# Mutational analysis of a minibinder against an Actinomycetota toxin

Target, a toxin from Actinomycetota or possibly one domain of it: MRPQWGEVWWCDTVTAGRRPCVVLSRNAAISRLDKVLVVPATTTVRGLESEVELDPDHDAVPRWCVLNLDTPEVLPRSAFSERVGSLSFDRMQQVCRALAAAVDCR

Starting design, a helical minibinder of 94 residues: GKEEKEKRLEGELEDLQENLKNLEEFSEELKKKEELTDEDKDRFLRMAYLIFKRLQNLAYKMKRFGPSEEIVRRWAEFLDAAEGLFPEYEKKAR

This is the structural model for those sequences.
Amino acid sequence: MRPQWGEVWWCDTVTAGRRPCVVLSRNAAISRLDKVLVVPATTTVRGLESEVELDPDHDAVPRWCVLNLDTPEVLPRSAFSERVGSLSFDRMQQVCRALAAAVDCR
Amino acid sequence: GKEEKEKRLEGELEDLQENLKNLEEFSEELKKKEELTDEDKDRFLRMAYLIFKRLQNLAYKMKRFGPSEEIVRRWAEFLDAAEGLFPEYEKKAR
Repeated sequence: MRPQWGEVWWCDTVTAGRRPCVVLSRNAAISRLDKVLVVPATTTVRGLESEVELDPDHDAVPRWCVLNLDTPEVLPRSAFSERVGSLSFDRMQQVCRALAAAVDCR
Repeated sequence: GKEEKEKRLEGELEDLQENLKNLEEFSEELKKKEELTDEDKDRFLRMAYLIFKRLQNLAYKMKRFGPSEEIVRRWAEFLDAAEGLFPEYEKKAR
């Protein structure tokens, strides 16, 4: 199964071992490239504008966490092991705004 | 089940405890500065807002679920620690 934009997957990350990750790459890029841009989830809150809170009661994540869009990763498809689900479109709009903040494009 | 819910509550409490410790350390670091930047204030407020929001959510779950005595004791200890930071949050939020 191929990861799709806005999905949450368990991935072997470069920096932090196995983590839930949200797929940031657009689907057209995923179909053409071997590498996928993601943001790994963390439980550490830093108070940054680039952070998005995810709540397992409302989001497809295994536990409460934050996404820090200042620290995305590029992973090969071989790093993706298990699909958790998909974030809502509204949640992905928050992710996009946080990424814009992270790269100073607002 | 009951065991899975209690394990999830324990994990959430552990995450909150670690983040509260980080907020305490950040607060102490900020107290050493002669002048706080807008970014320093915004970071503190974002951390505090999220932590206290999660605290309220977990308090609701603790009342509804009724977990083991060990989890209840750890929750009480967490609330005691968090009480010291609530006045700082209210002061900086306004």

The site is mostly loop. On the target, T43 to E49 offer backbone hydrogen-bonding groups and the nonpolar side chain of V45. The strand residues E51 and E53 and the loop residues D55 and D57 form an acidic stretch, and R63 and W64 complete the surface. The binder meets this site with helices 1 and 2.

All structures and changes in binding described here come from computation, not measurement. Each step mutates the current lead, the best design up to that point, and is compared with it. Mutations always refer to the binder.

## 1. L50E

L50, on helix 2, rests against target V45, E53 and W64. Carrying L50E, the binder is predicted to be severely impaired in binding relative to the starting design. No reliable pose emerges, so the new contacts are unknown. A carboxylate is probably costly to bury between nonpolar side chains and beside an acidic one. The mutation is dropped.

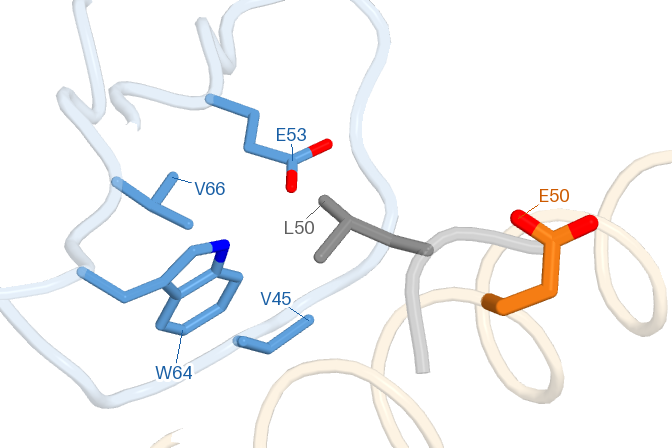
L50E with target V45, E53, W64 and V66, showing the old side chain in gray, the new one in orange and target residues in blue. Only one of the repeated predictions is pictured each time, with dashes for its possible hydrogen bonds; a bond that most other predictions lack is treated as absent in the text.

## 2. D15L/N22D

On helix 1, D15 contacts target T43 and forms a salt bridge with target R63, while N22 only grazes target T44. Under D15L/N22D, the modelled interface becomes weaker. L15 touches the same partners without the charge pairing, and D22 brushes target V45. Binder N19 also loses its hold on V45, and binder R54 its salt bridge to target D55. These losses may explain the decline, though neither mutation is tested alone.

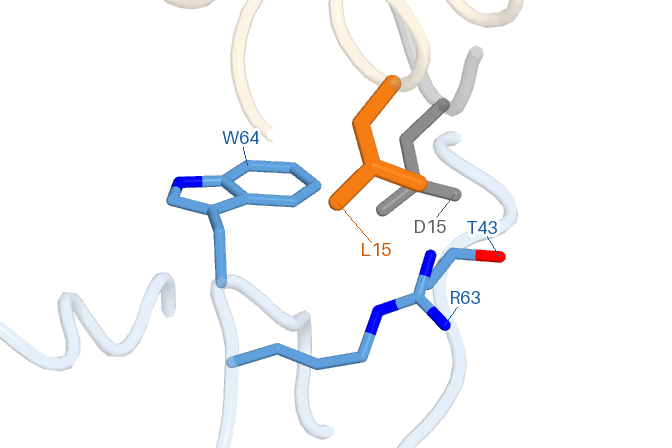
D15L with target T43, R63 and W64.

## 3. R8F/N19Y

R8 has no steady contact with the target, whereas N19 hydrogen-bonds to the backbone of target T43 and V45 and lies against V45. With R8F/N19Y in place, predicted binding falls sharply, and the binder cannot be placed with confidence. Tyrosine is probably too bulky to reproduce the close backbone bonds of asparagine, although R8F may contribute.

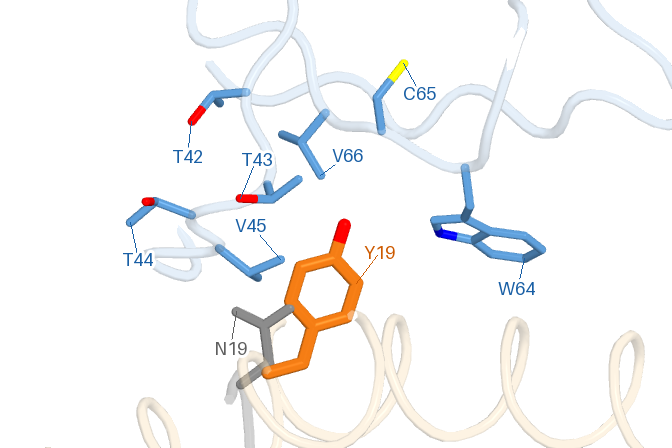
N19Y with target T42 to V45 and W64 to V66.

## 4. R46N/R54L

Binder R46 hydrogen-bonds to the backbone of target G47 and contacts G47 and E49. Binder R54 pairs with target D55 and leans on target W64. The model estimates that R46N/R54L diminishes binding. N46 keeps the G47 interactions but no longer reaches E49, L54 keeps only W64, and binder L50 loses its own contact with W64. The shorter side chains may cover the site less well, but their effects cannot be separated.

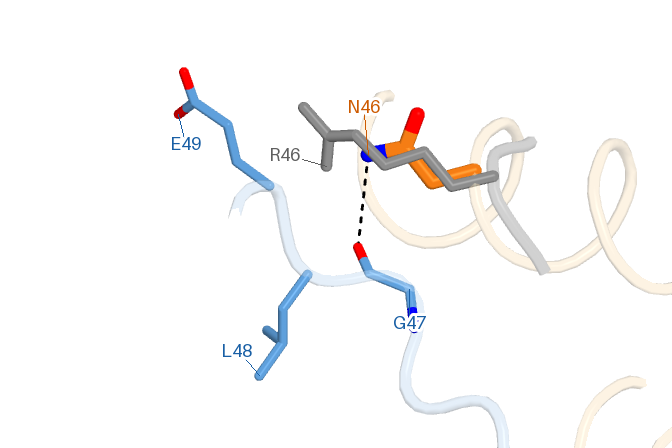
R46N with target G47, L48 and E49.

## 5. N19S/R46Y

Both binder residues bond to the target backbone, N19 at T43 and V45, and R46 at G47. Relative to the current lead, still the starting design, N19S/R46Y greatly weakens the predicted association. No dependable pose results. Serine may be too short to bridge two backbone groups, and tyrosine may fit the loop poorly, so either or both could be responsible.

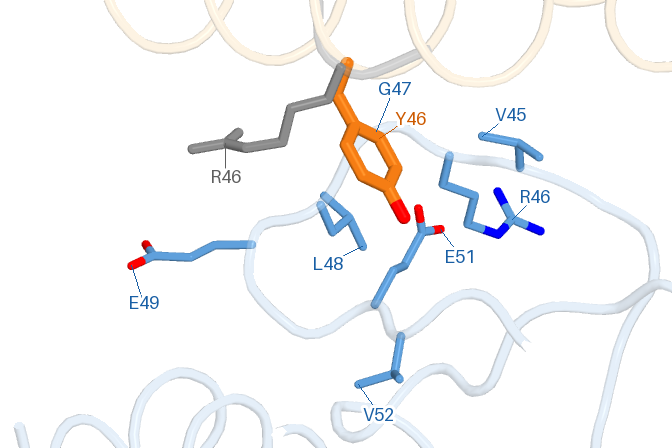
R46Y, laid onto the earlier design's pose, with target V45 to E49, E51 and V52.

## 6. R54M

R54 forms a salt bridge with target D55 and lies against target W64. As a result of R54M, predicted affinity increases, and the variant becomes the current lead.

M54 keeps the W64 contact, and the pose shifts. Binder E12 now reaches target R63, binder D15 hydrogen-bonds to target T43, and binder R46 meets target L48. Binder L50 leaves target E53, and the salt bridges from binder K53 and K61 to target E53 and D57 disappear. A flexible nonpolar side chain plausibly suits the tryptophan ring, and the new seating may outweigh the lost charge pairs. Leucine in step 4 is also nonpolar, but it differs in shape and comes with a second mutation.

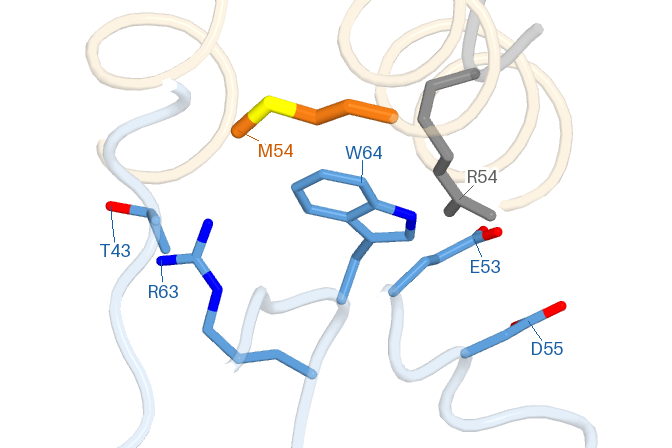
R54M with target T43, E53, D55, R63 and W64.

## 7. D15N/L50W

In the current lead, D15 hydrogen-bonds to target T43 and pairs with target R63, while L50 sits against target V45 and E51. Carrying D15N/L50W, the binder is expected to bind far less well, and it finds no trustworthy pose. Tryptophan may overfill the space at position 50, and asparagine lacks the charge that complements R63. Neither mutation is kept.

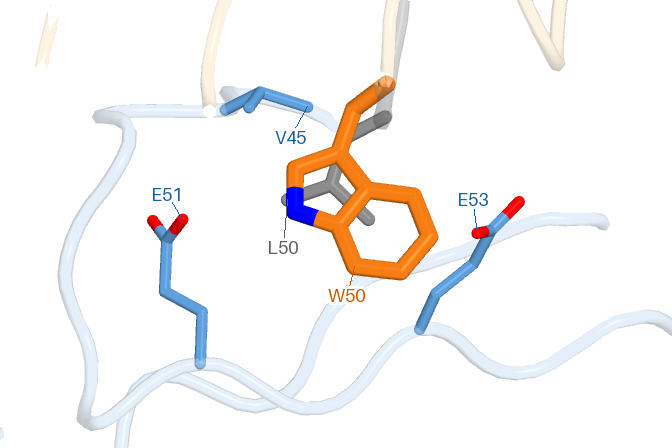
L50W with target V45, E51 and E53.

## 8. L23M/Y60R

L23, on helix 1, makes no lasting target contact, and Y60, on helix 2, only skims target D57. Under L23M/Y60R, the computed interface becomes stronger, and both mutations join R54M in the current lead. R60 forms salt bridges with target D55 and D57, while M23 stays out of steady contact. Charge complementarity is the likelier source of the gain, since it engages two aspartates that lose their partners in step 6, but an indirect effect of M23 is not excluded.

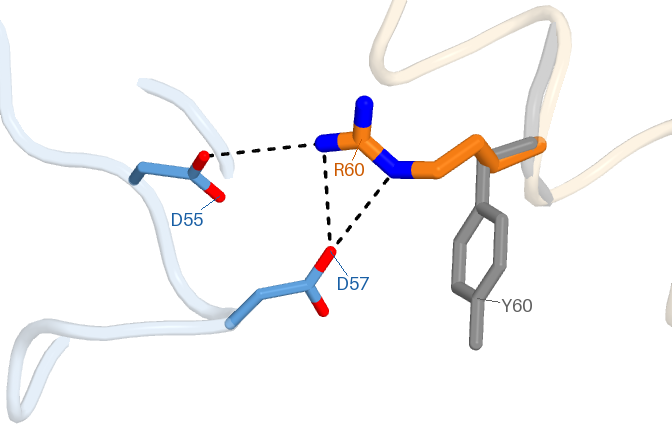
Y60R with target D55 and D57.

## 9. L50V

L50 contacts target V45 and E51. With L50V in place, predicted binding falls steeply. V50 touches target V45 and E53, binder K53 moves from target E53 to W64, and binder R60 loses its salt bridge to target D55. A new backbone hydrogen bond from binder G11 to target R63 does not compensate. Nonpolar character alone seems insufficient here: the shorter, β-branched valine may seat helix 2 differently.

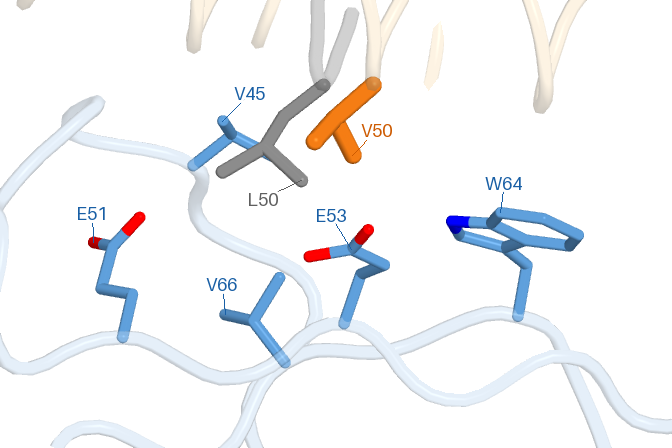
L50V with target V45, E51, E53, W64 and V66.

## 10. K53R

Binder K53 lies against target E53 without forming a salt bridge. The model estimates that K53R leaves binding about the same. R53 contacts target E53 and W64 and forms salt bridges with target E53 and D55. The added contacts bring no clear gain, perhaps because the cost of desolvating the charges offsets their pairing. The current lead keeps lysine.

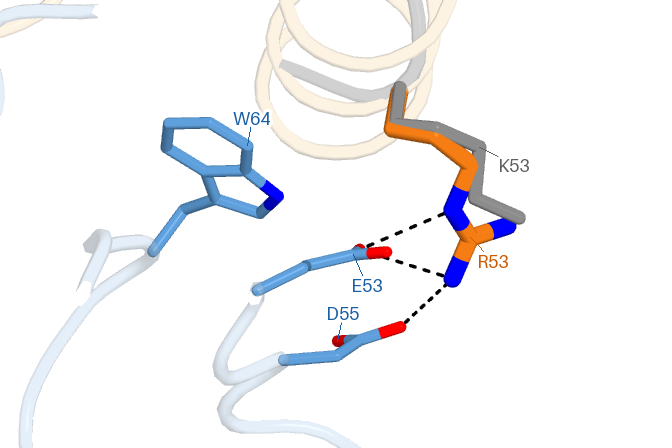
K53R with target E53, D55 and W64.

## 11. V72T

V72 lies on helix 3 and has no steady partner on the target. Relative to the current lead, V72T does not appreciably alter the predicted association. T72 likewise stays off the interface, where a side chain of similar size is apparently tolerated. The mutation is not carried forward.

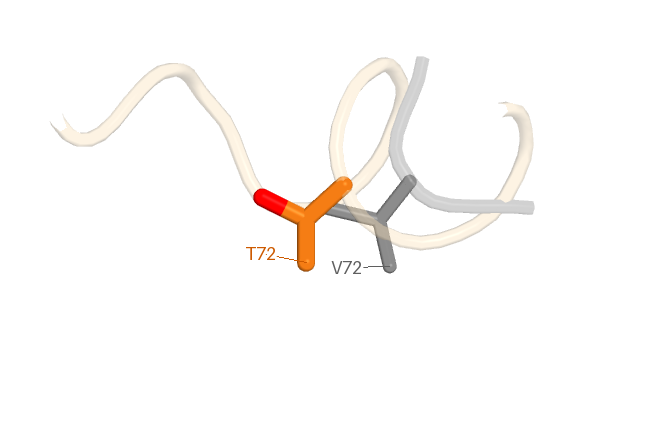
V72T, with no target residue close enough to be drawn.

## 12. R43F/M47K

Binder R43 hydrogen-bonds to the backbone of target R46 and touches target G47, while binder M47 covers target V45, R46 and G47. As a result of R43F/M47K, computed affinity decreases greatly. F43 lies along target R46 to L48 without the hydrogen bond. K47 bonds to the backbone of target V45 and R46 but gives up packing against V45, and binder R46 loses target L48. The missing bond at position 43 and a partly buried charge at 47 are both plausible causes.

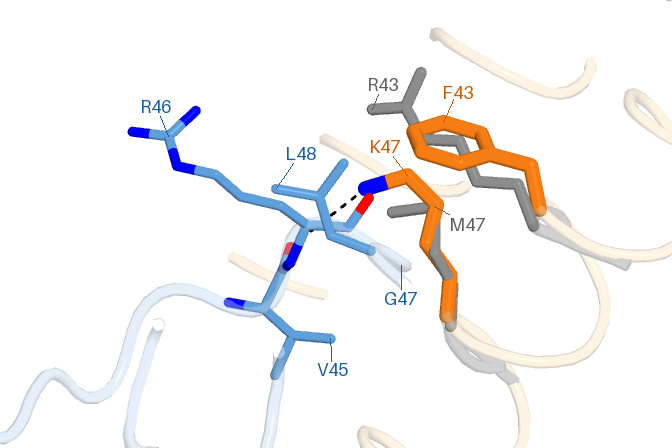
R43F and M47K with target V45, R46, G47 and L48.

## 13. R94Q

R94, the binder's C-terminal residue, makes no consistent target contact. Carrying R94Q, the binder is essentially unchanged in predicted binding. Q94 also finds no partner, so this terminal charge seems to matter little. The current lead stands.

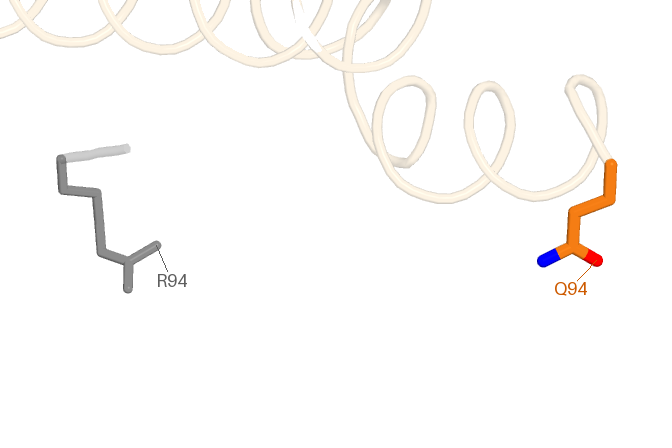
R94Q, with the old binder laid onto the new pose and no target residue near enough to be drawn.

## 14. R43L/N57M

Binder R43 bonds to the backbone of target R46 and contacts target G47, and binder N57 rests on target W64. Under R43L/N57M, the modelled interface becomes weaker. L43 retains only the G47 contact, while M57 touches target P56 as well as W64. As in step 12, a nonpolar residue at 43 forfeits the backbone bond, which suggests a shared cause, although neither step isolates it.

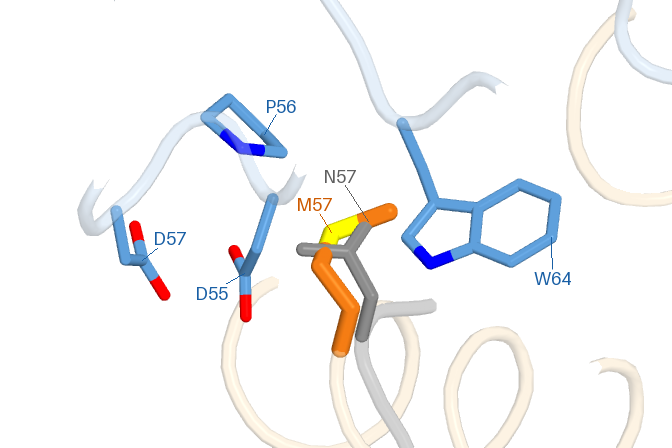
N57M with target D55, P56, D57 and W64.

## 15. E12D

E12, on helix 1, lies against target R63. With E12D in place, predicted binding stays roughly level. D12 forms a salt bridge with R63, but such a pair probably adds little where water competes for both charges. Glutamate is retained.

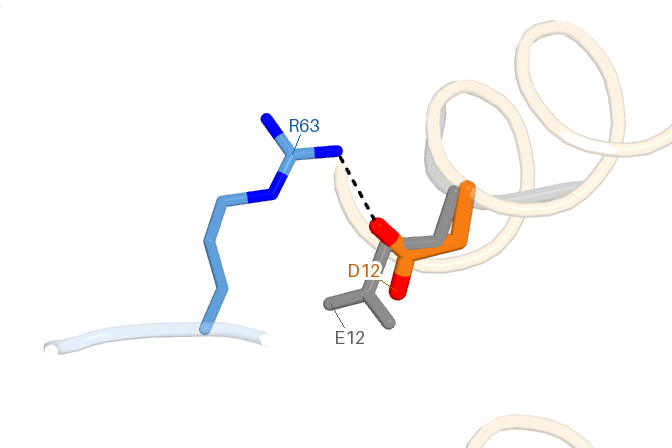
E12D with target R63.

## 16. R46K/K53R

Binder R46 bonds to the backbone of target G47 and spans G47 to E49, while binder K53 touches target E53. The model estimates that R46K/K53R makes little difference to binding, and the pair is not adopted. K46 contacts target G47, L48 and E51 and bonds to the backbone of the latter two. R53 repeats its contacts from step 10. Because K53R alone is neutral, lysine appears to be a workable substitute at 46, perhaps because it too is a long, cationic hydrogen-bond donor.

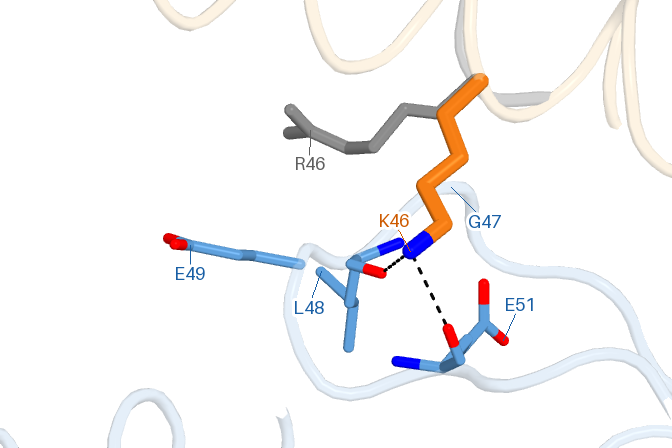
R46K with target G47, L48, E49 and E51.

## 17. N19A/N57Y

N19 bonds to the backbone of target T43 and V45, and binder N57 contacts target W64. Relative to the current lead, N19A/N57Y weakens the predicted association. A19 still touches V45 but makes neither hydrogen bond, and binder I51 loses its contact with V45. Y57 lies against target P56 and W64. Loss of the amide at 19 would fit steps 3 and 5, though a larger residue at 57 also accompanies the decline in step 14.

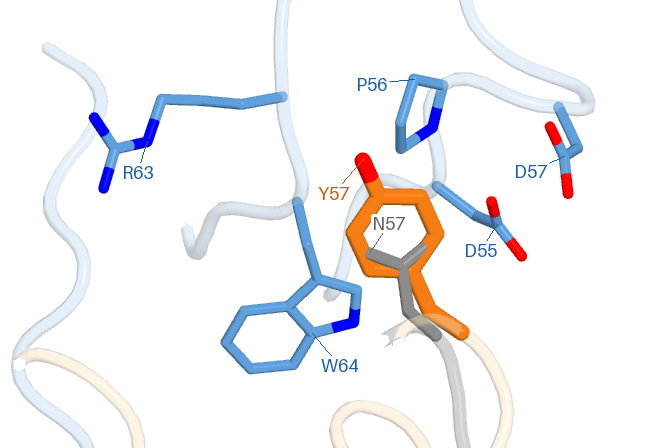
N57Y with target D55, P56, D57, R63 and W64.

## 18. L50F

L50 sits against target V45 and E51. As a result of L50F, expected affinity decreases sharply. F50 reaches target V45, E53, W64, C65 and V66, and binder R43 and K53 pick up target L48 and W64, respectively. However, binder E12, M47 and K53 lose their respective contacts with target R63, V45 and E53. The ring probably gains its wider reach by displacing its neighbours.

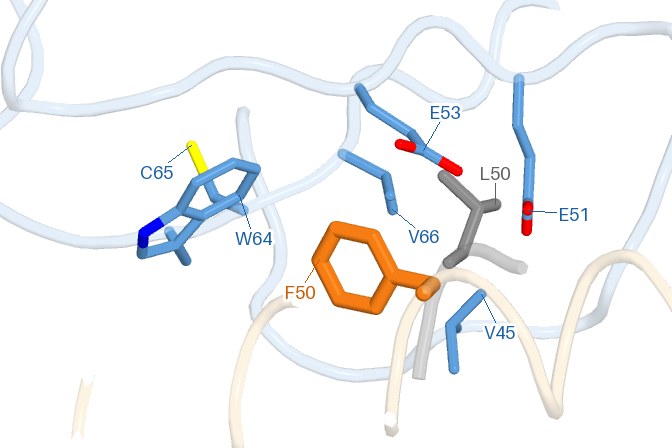
L50F with target V45, E51, E53 and W64 to V66.

## The final design and the target's preferences

The best design overall is the lead from step 8, which carries L23M/R54M/Y60R. It is predicted to bind far better than the starting design, and its interface is modelled with confidence.

Final sequence: GKEEKEKRLEGELEDLQENLKNMEEFSEELKKKEELTDEDKDRFLRMAYLIFKMLQNLARKMKRFGPSEEIVRRWAEFLDAAEGLFPEYEKKAR

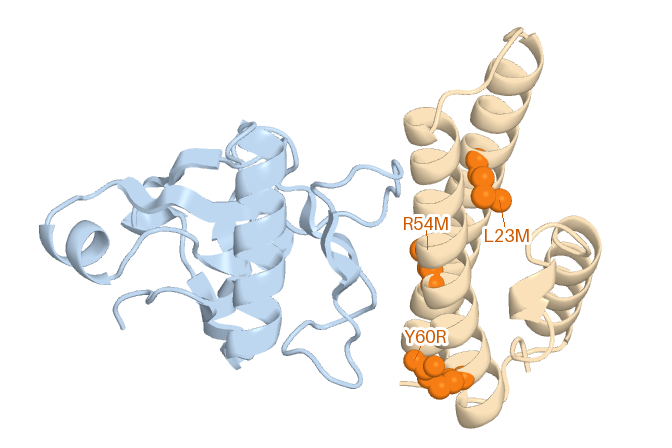
The final complex, with the target in pale blue, the binder in pale orange and the side chains that differ from the start as orange spheres.

The predictions favor polar side chains that bond to the backbone of the target's T43 to E49 loop: asparagine at binder position 19, arginine at 43, and arginine or lysine at 46. They also favor aspartate at 15, opposite target R63. These preferences are inferred from paired mutations.

The clearest preference is for leucine at binder position 50, which joins binder M47 and I51 around target V45. Charged, smaller and aromatic replacements each sharply reduce predicted binding on their own. Against target W64, methionine is favored over arginine at binder position 54, while arginine at 60 appears to suit target D55 and D57.

Extra salt bridges from binder positions 12 and 53 bring no clear predicted benefit, and more contacts do not by themselves make a better design. The predictions favor leaving the size and polarity of position 50 alone, and avoiding nonpolar or bulky replacements for the residues that bond to the target's backbone.